The problem at this site is how to cover a surface that mixes charged and greasy groups. On the target, a DUF4258 domain-containing protein from Hyphomicrobiales, arginines and histidines sit among acidic and hydrophobic side chains, and any polar group that gets buried needs a partner to replace the water it loses.

Target sequence: MTPAKGAAFHFTNHALAMMAERSIAREWVERTLLEPEHVEPDPRHAAVLRAFRPLPERDGRVLRVVYRHVDTHFHVITMFLDRGRSK

Starting binder, a helical miniprotein of 91 residues: NLERAREELEDLMIAFRAEFEQYLPGLADEFVRAFARAVSRGSVAPLVRFLREHAPSSLSADDRREFNRRAGRFLRELSRLLRRYARRRAQ

Co-folded model of the target and the binder:
């Protein structure tokens, strides 16, 4: 039995729209959630987490995935490439 | 049905606060209050005012375009959701 293989993902309507609009592959989101470089809680919502992983497909830019756990599923709220104020 | 609409509103608020954090540092509480006013009034107007009042004045052209694009997307999604929510409350 391999729990990681059985992981399930639920995407909000907004998250689905953002993947399409931002050309973010579902595989990249799932990889970031299953093998993050870093995970931290949202400072304002105790149940909300932020996962971070550099994407080789985007020249190492960091993908941030905002999610929470619902039962045994990842509930994906949104995602984006970290931009900050850099040029 | 009403509970589901409330959950969608909360998820949308979380999504946009996270996405706007890099443009509006230190304004999370004010954003949440403007969002709550929009829900209470059934109108995006309180959020439009918040975004105009607090839009950063020194963004690069690229950052300004991205900020405006995200704001437009957010307001359209919220407007659609508020219309659906208002109809269910009127029943």
């Amino acid at each position: 039995m391999t729990p990681a293989k059985g992981a399930a993902f639920h995407f909000t309507n907004h998250a689905l729209a953002m993947m399409a609009e931002r050309s973010i592959a579902r595989e990249w989101v799932e990889r970031t959630l299953l093998e993050p470089e870093h995970v931290e809680p949202d400072p304002r919502h105790a149940a909300v987490l932020r996962a971070f992983r550099p994407l080789p497909e985007r020249d190492g830019r960091v993908l941030r995935v905002v999610y929470r756990h619902v039962d045994t599923h990842f509930h994906v709220i949104t995602m984006f490439l970290d931009r900050g104020r850099s040029k | 049905n009403l509970e589901r609409a409330r959950e969608e509103l909360e998820d949308l608020m979380i999504a946009f606060r996270a996405e706007f954090e890099q443009y509006l540092p230190g304004l999370a509480d004010e954003f949440v209050r403007a969002f709550a006013r929009a829900v209470s009034r059934g109108s995006v107007a309180p959020l439009v005012r918040f975004l105009r009042e607090h839009a950063p004045s020194s963004l690069s052209a690229d950052d300004r375009r991205e900020f405006n694009r995200r704001a437009g997307r957010f307001l359209r999604e919220l407007s659609r959701l508020l219309r659906r929510y208002a109809r269910r409350r009127a029943q």

All structures and binding effects here were computed, not measured in a lab. At each step, a script made two substitutions in the best design so far, and the result was compared with that design.

## Step 1: I14V and A15Q

I14V with A15Q made predicted binding much weaker. On the binder's first helix, valine kept isoleucine's contacts with target H45, V48 and I77, but glutamine lost alanine's packing against target T78. Binder E21 also lost its salt bridge to target R50. The larger glutamine may have disturbed the helix's fit, and the starting design was kept.

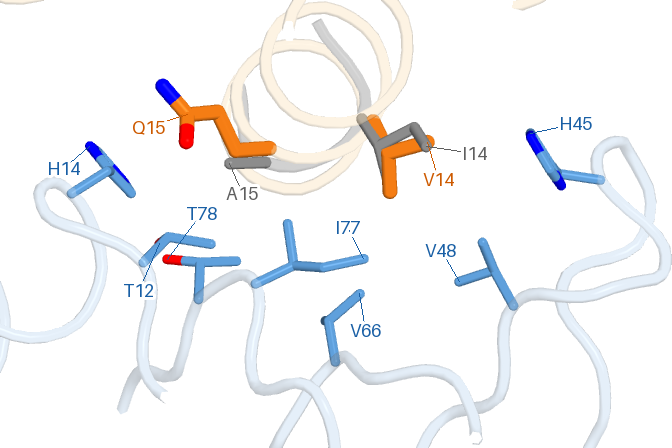
I14V and A15Q near target H14, H45, V48, I77 and T78, with old side chains gray, new ones orange and target residues blue. Here and below, any dashes link polar atoms that lie close in one sampled model; the text goes by what most predictions agree on, which may be fewer bonds.

## Step 2: E19P and E21Y

With E19P and E21Y, the binder was predicted to bind far less tightly. Binder E19 had hydrogen-bonded to target H14 and T78, paired with R22 and packed on F80; proline, which also strains helices, kept only F80. Tyrosine traded salt bridges with target R50 and R64 for contacts with P43 and R44.

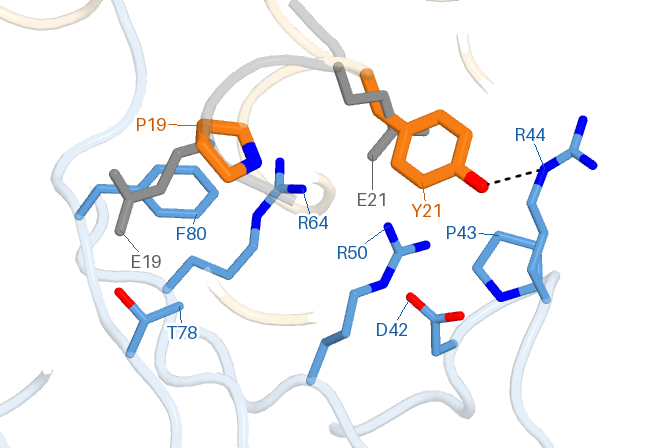
E19P and E21Y with target P43, R44, R50, R64, T78 and F80.

## Step 3: R17Y and E77S

Following R17Y and E77S, the modelled binder bound more weakly. Tyrosine still lay against target R44 but lost arginine's salt bridge to D42 and hydrogen bond to H45. On the fourth helix, serine seemed too short to keep glutamate's hydrogen bond to target H14.

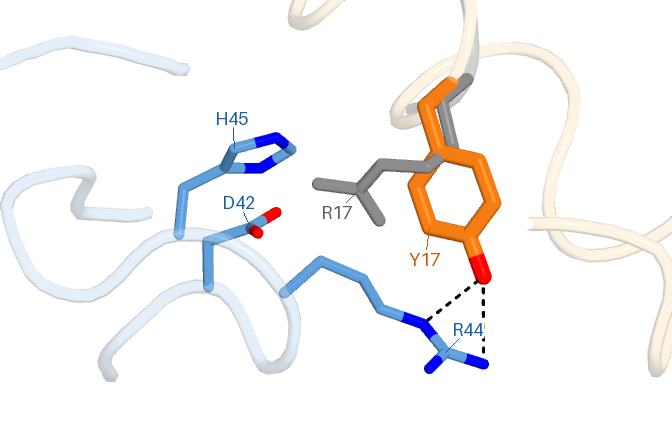
R17Y beside target D42, R44 and H45.

## Step 4: E8P and R73I

Carrying E8P and R73I, the binder was expected to attach less firmly. Isoleucine preserved packing on target M18 but could not replace arginine's salt bridge to target E21. Binder E8 had only grazed the target, so any cost of proline there more likely came from straining the first helix.

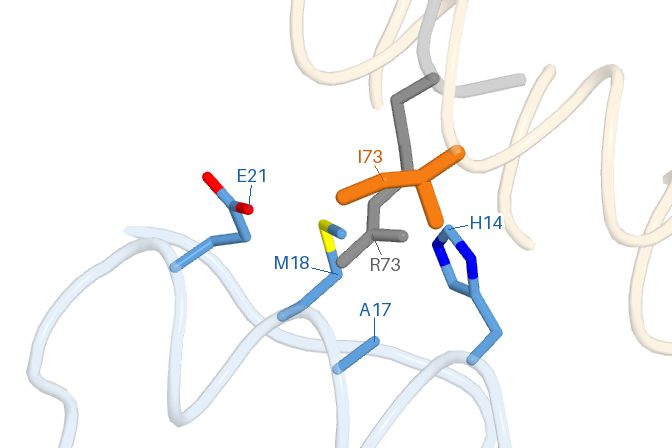
R73I near target H14, A17, M18 and E21.

## Step 5: E10V and E77K

E10V plus E77K weakened computed binding sharply. Valine gave up only a marginal contact with target H45, and lysine still hydrogen-bonded to target H14, though without glutamate's packing. Binder D11 and L12 lost their packing on target T12 and H14. These modest changes did not fully explain so large a drop.

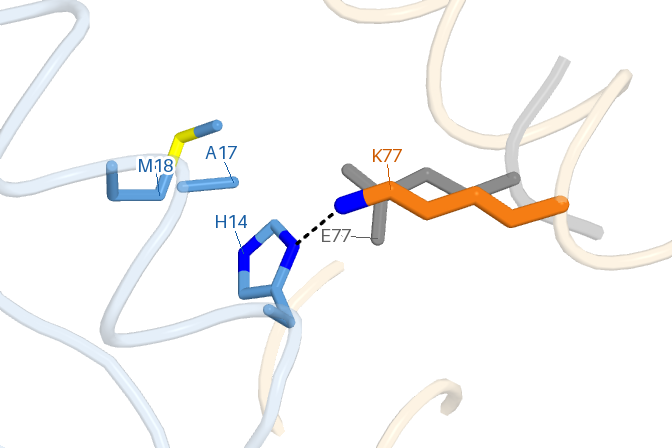
E77K near target H14, A17 and M18.

## Step 6: D11E and E19D

With D11E and E19D, the binder appeared to bind less tightly in the model. The longer acid at 11 kept its bonds to target R68 and H75. The shorter one at 19 held target R22 and T78 but lost H14 and F80, suggesting that reach mattered there as well as charge.

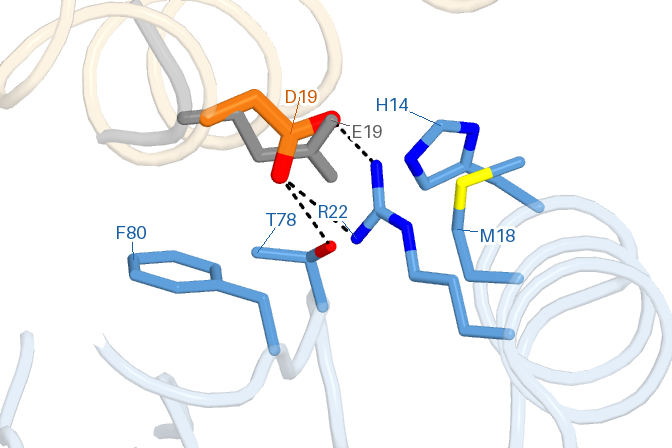
E19D with target H14, R22, T78 and F80.

## Step 7: A18N and V32L

Following A18N and V32L, the binder was predicted to bind more strongly. Alanine had only brushed target V66 and F80. Asparagine packed on both and hydrogen-bonded to target D42, R50 and R64, as an amide can both donate to an acid and accept from arginines. On the second helix, leucine reached target R44, which valine had not. Either could have helped, and both were carried forward in the new best design so far.

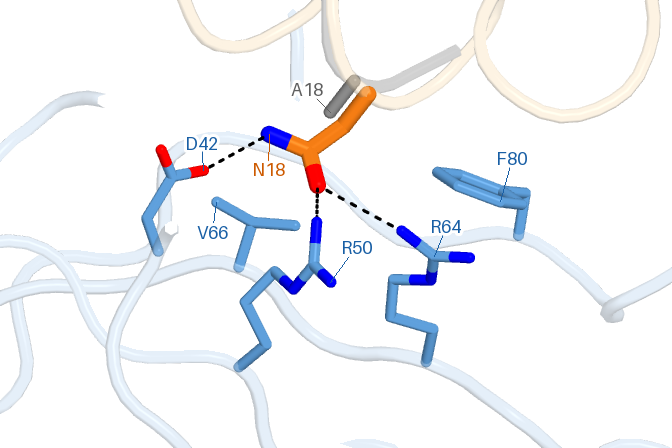
A18N among target D42, R50, R64, V66 and F80.

## Step 8: R70W and E77H

Carrying R70W and E77H, the modelled binder attached less firmly. Tryptophan removed a positive charge near target R22 but made little contact itself. Histidine lost glutamate's hydrogen bond and packing with target H14, which probably outweighed any relief from repulsion.

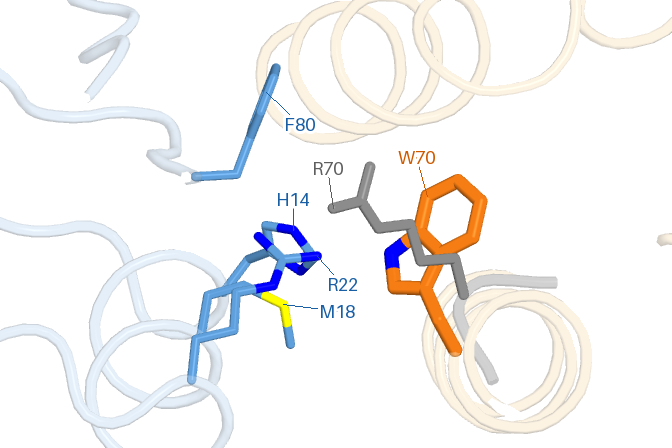
R70W near target H14, M18, R22 and F80.

## Step 9: N18K and D63A

N18K with D63A made predicted binding much weaker. Lysine paired with target D42 but lost the hydrogen bonds to R50 and R64 and the packing on V66, and it put a positive charge beside R50. Alanine also removed a salt bridge from the fourth helix to target R83.

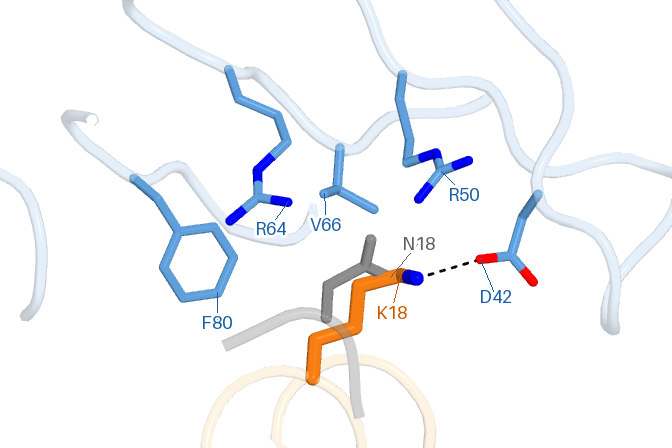
N18K facing target D42, R50, R64, V66 and F80.

## Step 10: N18D and D29Q

With N18D and D29Q, the binder was expected to bind far less tightly. Aspartate posed the opposite problem to lysine, pairing with target R50 and R64 while crowding the negative D42, and it lost F80. Glutamine gave up the salt bridge to target R44, and binder L32 lost that arginine too.

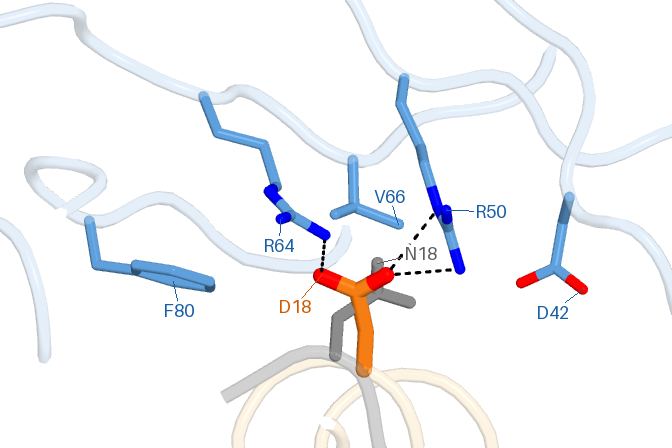
N18D amid target D42, R50, R64, V66 and F80.

## Step 11: R17I and D29A

Following R17I and D29A, computed binding was weaker. Isoleucine lost arginine's bonds to target D42 and H45, while alanine lost aspartate's salt bridge to target R44. Both ion pairs with this target loop were gone, and the nonpolar replacements offered little packing in return.

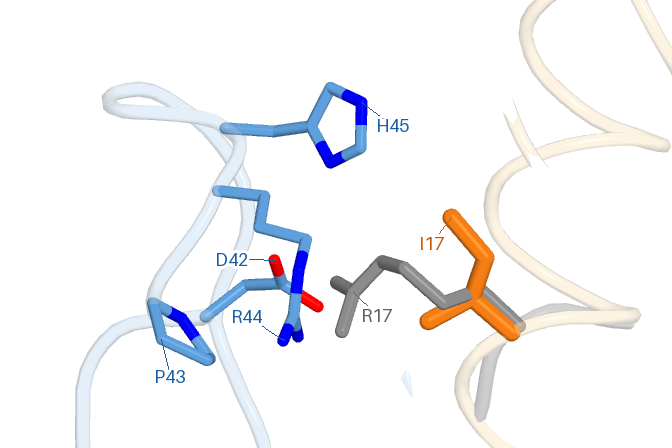
R17I beside target D42, P43, R44 and H45.

## Step 12: E21P and R73F

Carrying E21P and R73F, the binder was predicted to attach less firmly. Proline dropped the salt bridges to target R50 and R64. Phenylalanine spread over target H14, A17 and M18 but lost the salt bridge to target E21. The extra packing apparently could not offset the lost ion pairs and a proline in the helix.

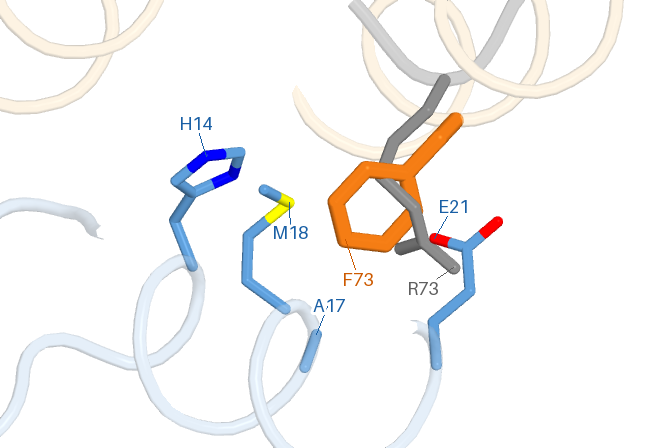
R73F against target H14, A17, M18 and E21.

## Step 13: E21Q and A28S

E21Q with A28S left predicted binding about the same. Glutamine exchanged salt bridges with target R50 and R64 for hydrogen bonds to R50 and the K87 backbone, so a neutral polar group seemed an adequate stand-in. Serine, like alanine, hardly met target R44. Neither substitution was kept.

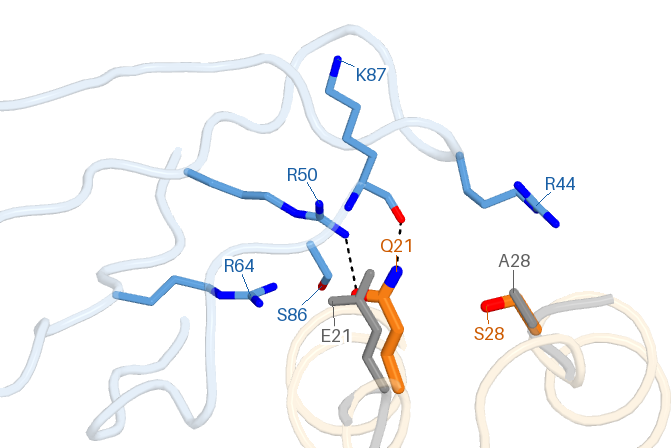
E21Q and A28S with target R44, R50, R64 and K87.

## Step 14: E19R and E21T

With E19R and E21T, the modelled binder bound far less tightly. Arginine kept only the packing on target F80, losing glutamate's bonds to H14, R22 and T78. Threonine made no lasting contact, perhaps lacking glutamine's reach, and binder N18 lost its hydrogen bond to target R64.

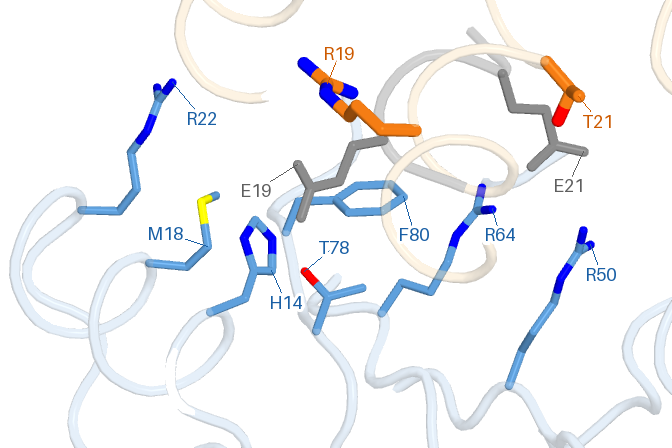
E19R and E21T near target H14, R22, R50, R64, T78 and F80.

## Step 15: D11E and N18Y

Following D11E and N18Y, the binder was expected to bind much more weakly. Glutamate again preserved the bonds to target R68 and H75. Tyrosine hydrogen-bonded to target D42 but no longer to R50 or R64, and binder E19 lost its hydrogen bond to target T78. The ring was probably too bulky for this spot.

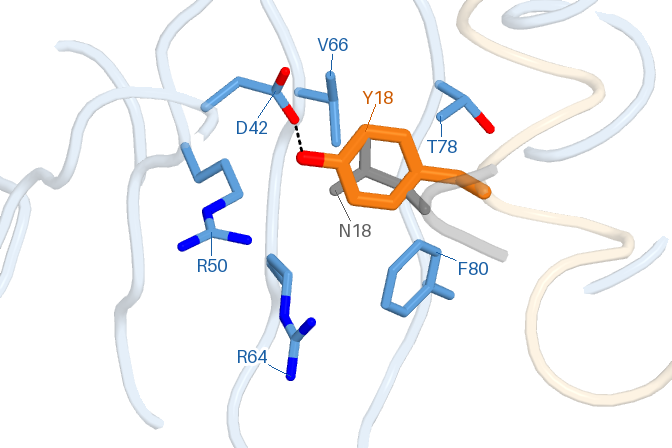
N18Y among target D42, R50, R64, V66, T78 and F80.

## Step 16: N18K and L32W

Carrying N18K and L32W, the binder attached far less firmly in the model. Lysine again gained a salt bridge to target D42 while sitting close to the positive R50. Tryptophan lost leucine's packing on target R44. Binder M13, I14 and A15 also lost packing, hinting that the first helix had shifted.

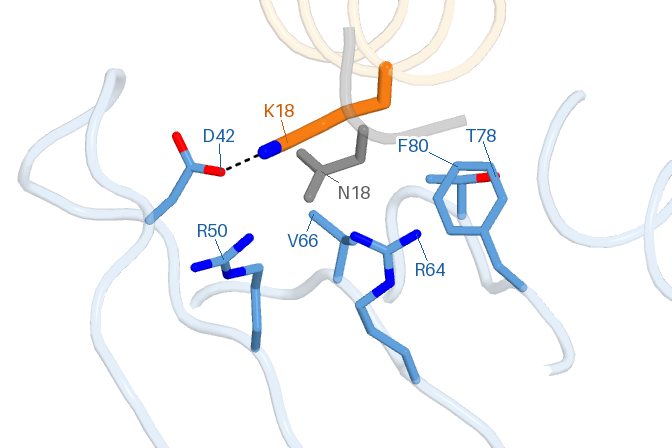
N18K with target D42, R50, R64, V66, T78 and F80.

## Step 17: N18K and E21D

N18K with E21D weakened predicted binding greatly. Lysine repeated its charge mismatch, and the shorter aspartate no longer reached target R50 or R64, so both arginines lost their partners at 18 and 21. A large drop with each accompanying substitution pointed to lysine as a shared cause.

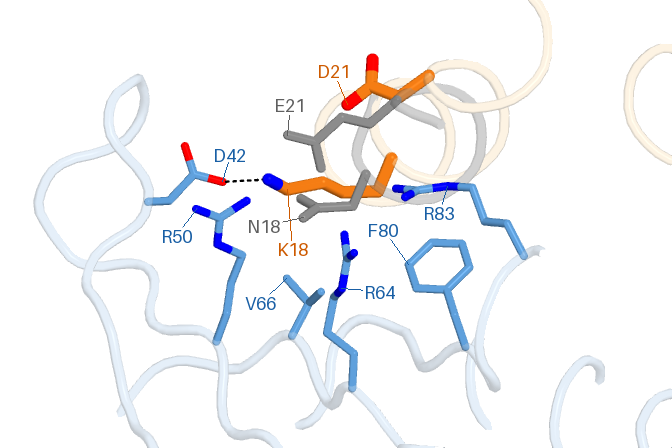
N18K and E21D near target D42, R50, R64, V66 and F80.

## Step 18: R17Y and E77D

With R17Y and E77D, the binder was computed to bind less tightly. Tyrosine packed on target D42 and R44 without replacing arginine's salt bridge or its hydrogen bond to H45. Aspartate kept glutamate's charge but scarcely reached target H14, again suggesting that length mattered.

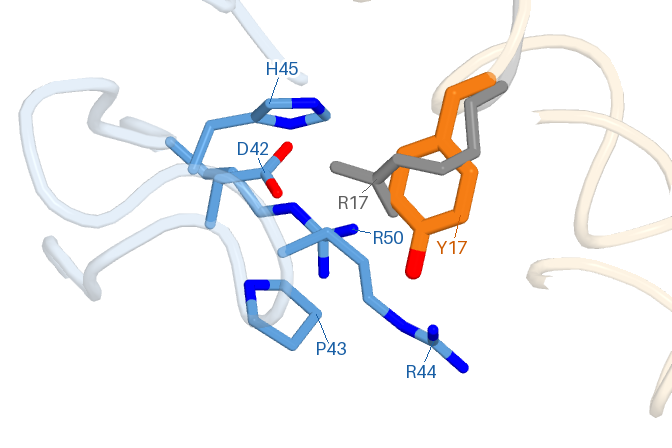
R17Y alongside target D42, R44, H45 and R50.

## Step 19: Q22E and R70L

Following Q22E and R70L, the binder was predicted to bind more strongly. Glutamate kept glutamine's packing on target R83 and a hydrogen bond to its backbone, but lost the bond from its own backbone and sat near the negative D82. Leucine made little contact but removed the positive charge beside target R22, this time with binder E77 intact. The pair may have helped by making the binder less positive against an arginine-rich surface, and both were kept.

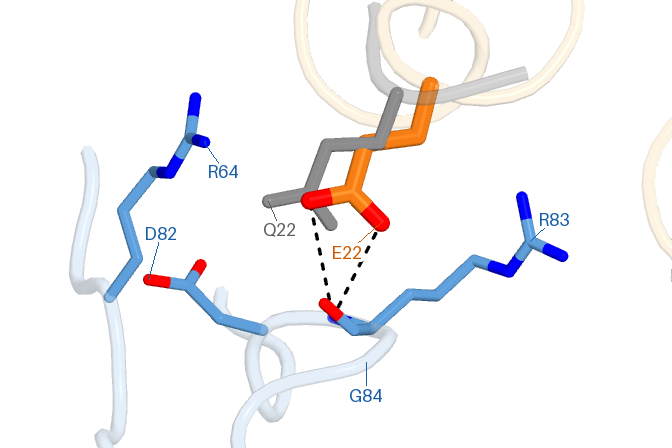
Q22E near target R64, D82, R83 and G84.

## The resulting design

The best design overall came from step 19 and carried A18N, V32L, Q22E and R70L. Its modelled interface was confident, and it was predicted to bind more strongly than the start.

Final sequence: NLERAREELEDLMIAFRNEFEEYLPGLADEFLRAFARAVSRGSVAPLVRFLREHAPSSLSADDRREFNRLAGRFLRELSRLLRRYARRRAQ

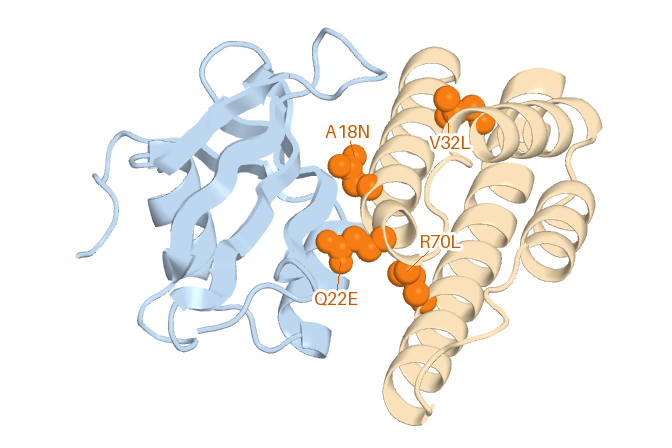
The whole final complex, with the target pale blue, the binder pale orange and the side chains that differ from the start as orange spheres.

## What this target wants

Since substitutions came in pairs, the preferences at single positions were inferred. The predictions favored a first helix built around a small neutral amide at binder 18, bridging target D42, R50 and R64. Beside it, they favored glutamate at 19 for target H14, R22 and T78, arginine at 17 for target D42, and glutamate or glutamine at 21 for target R50. Binder I14 and A15 supplied close packing, and an acid at 11 paired with target R68.

Around that helix, the favored design used D29 and L32 against target R44, E22 and D63 against target R83, R73 against target E21, and E77 against target H14, with uncharged leucine at 70. The predictions argued against charge or bulk at 18, shorter side chains at 19, 21 and 77, prolines in the first helix, and trading salt bridges for nonpolar contact alone.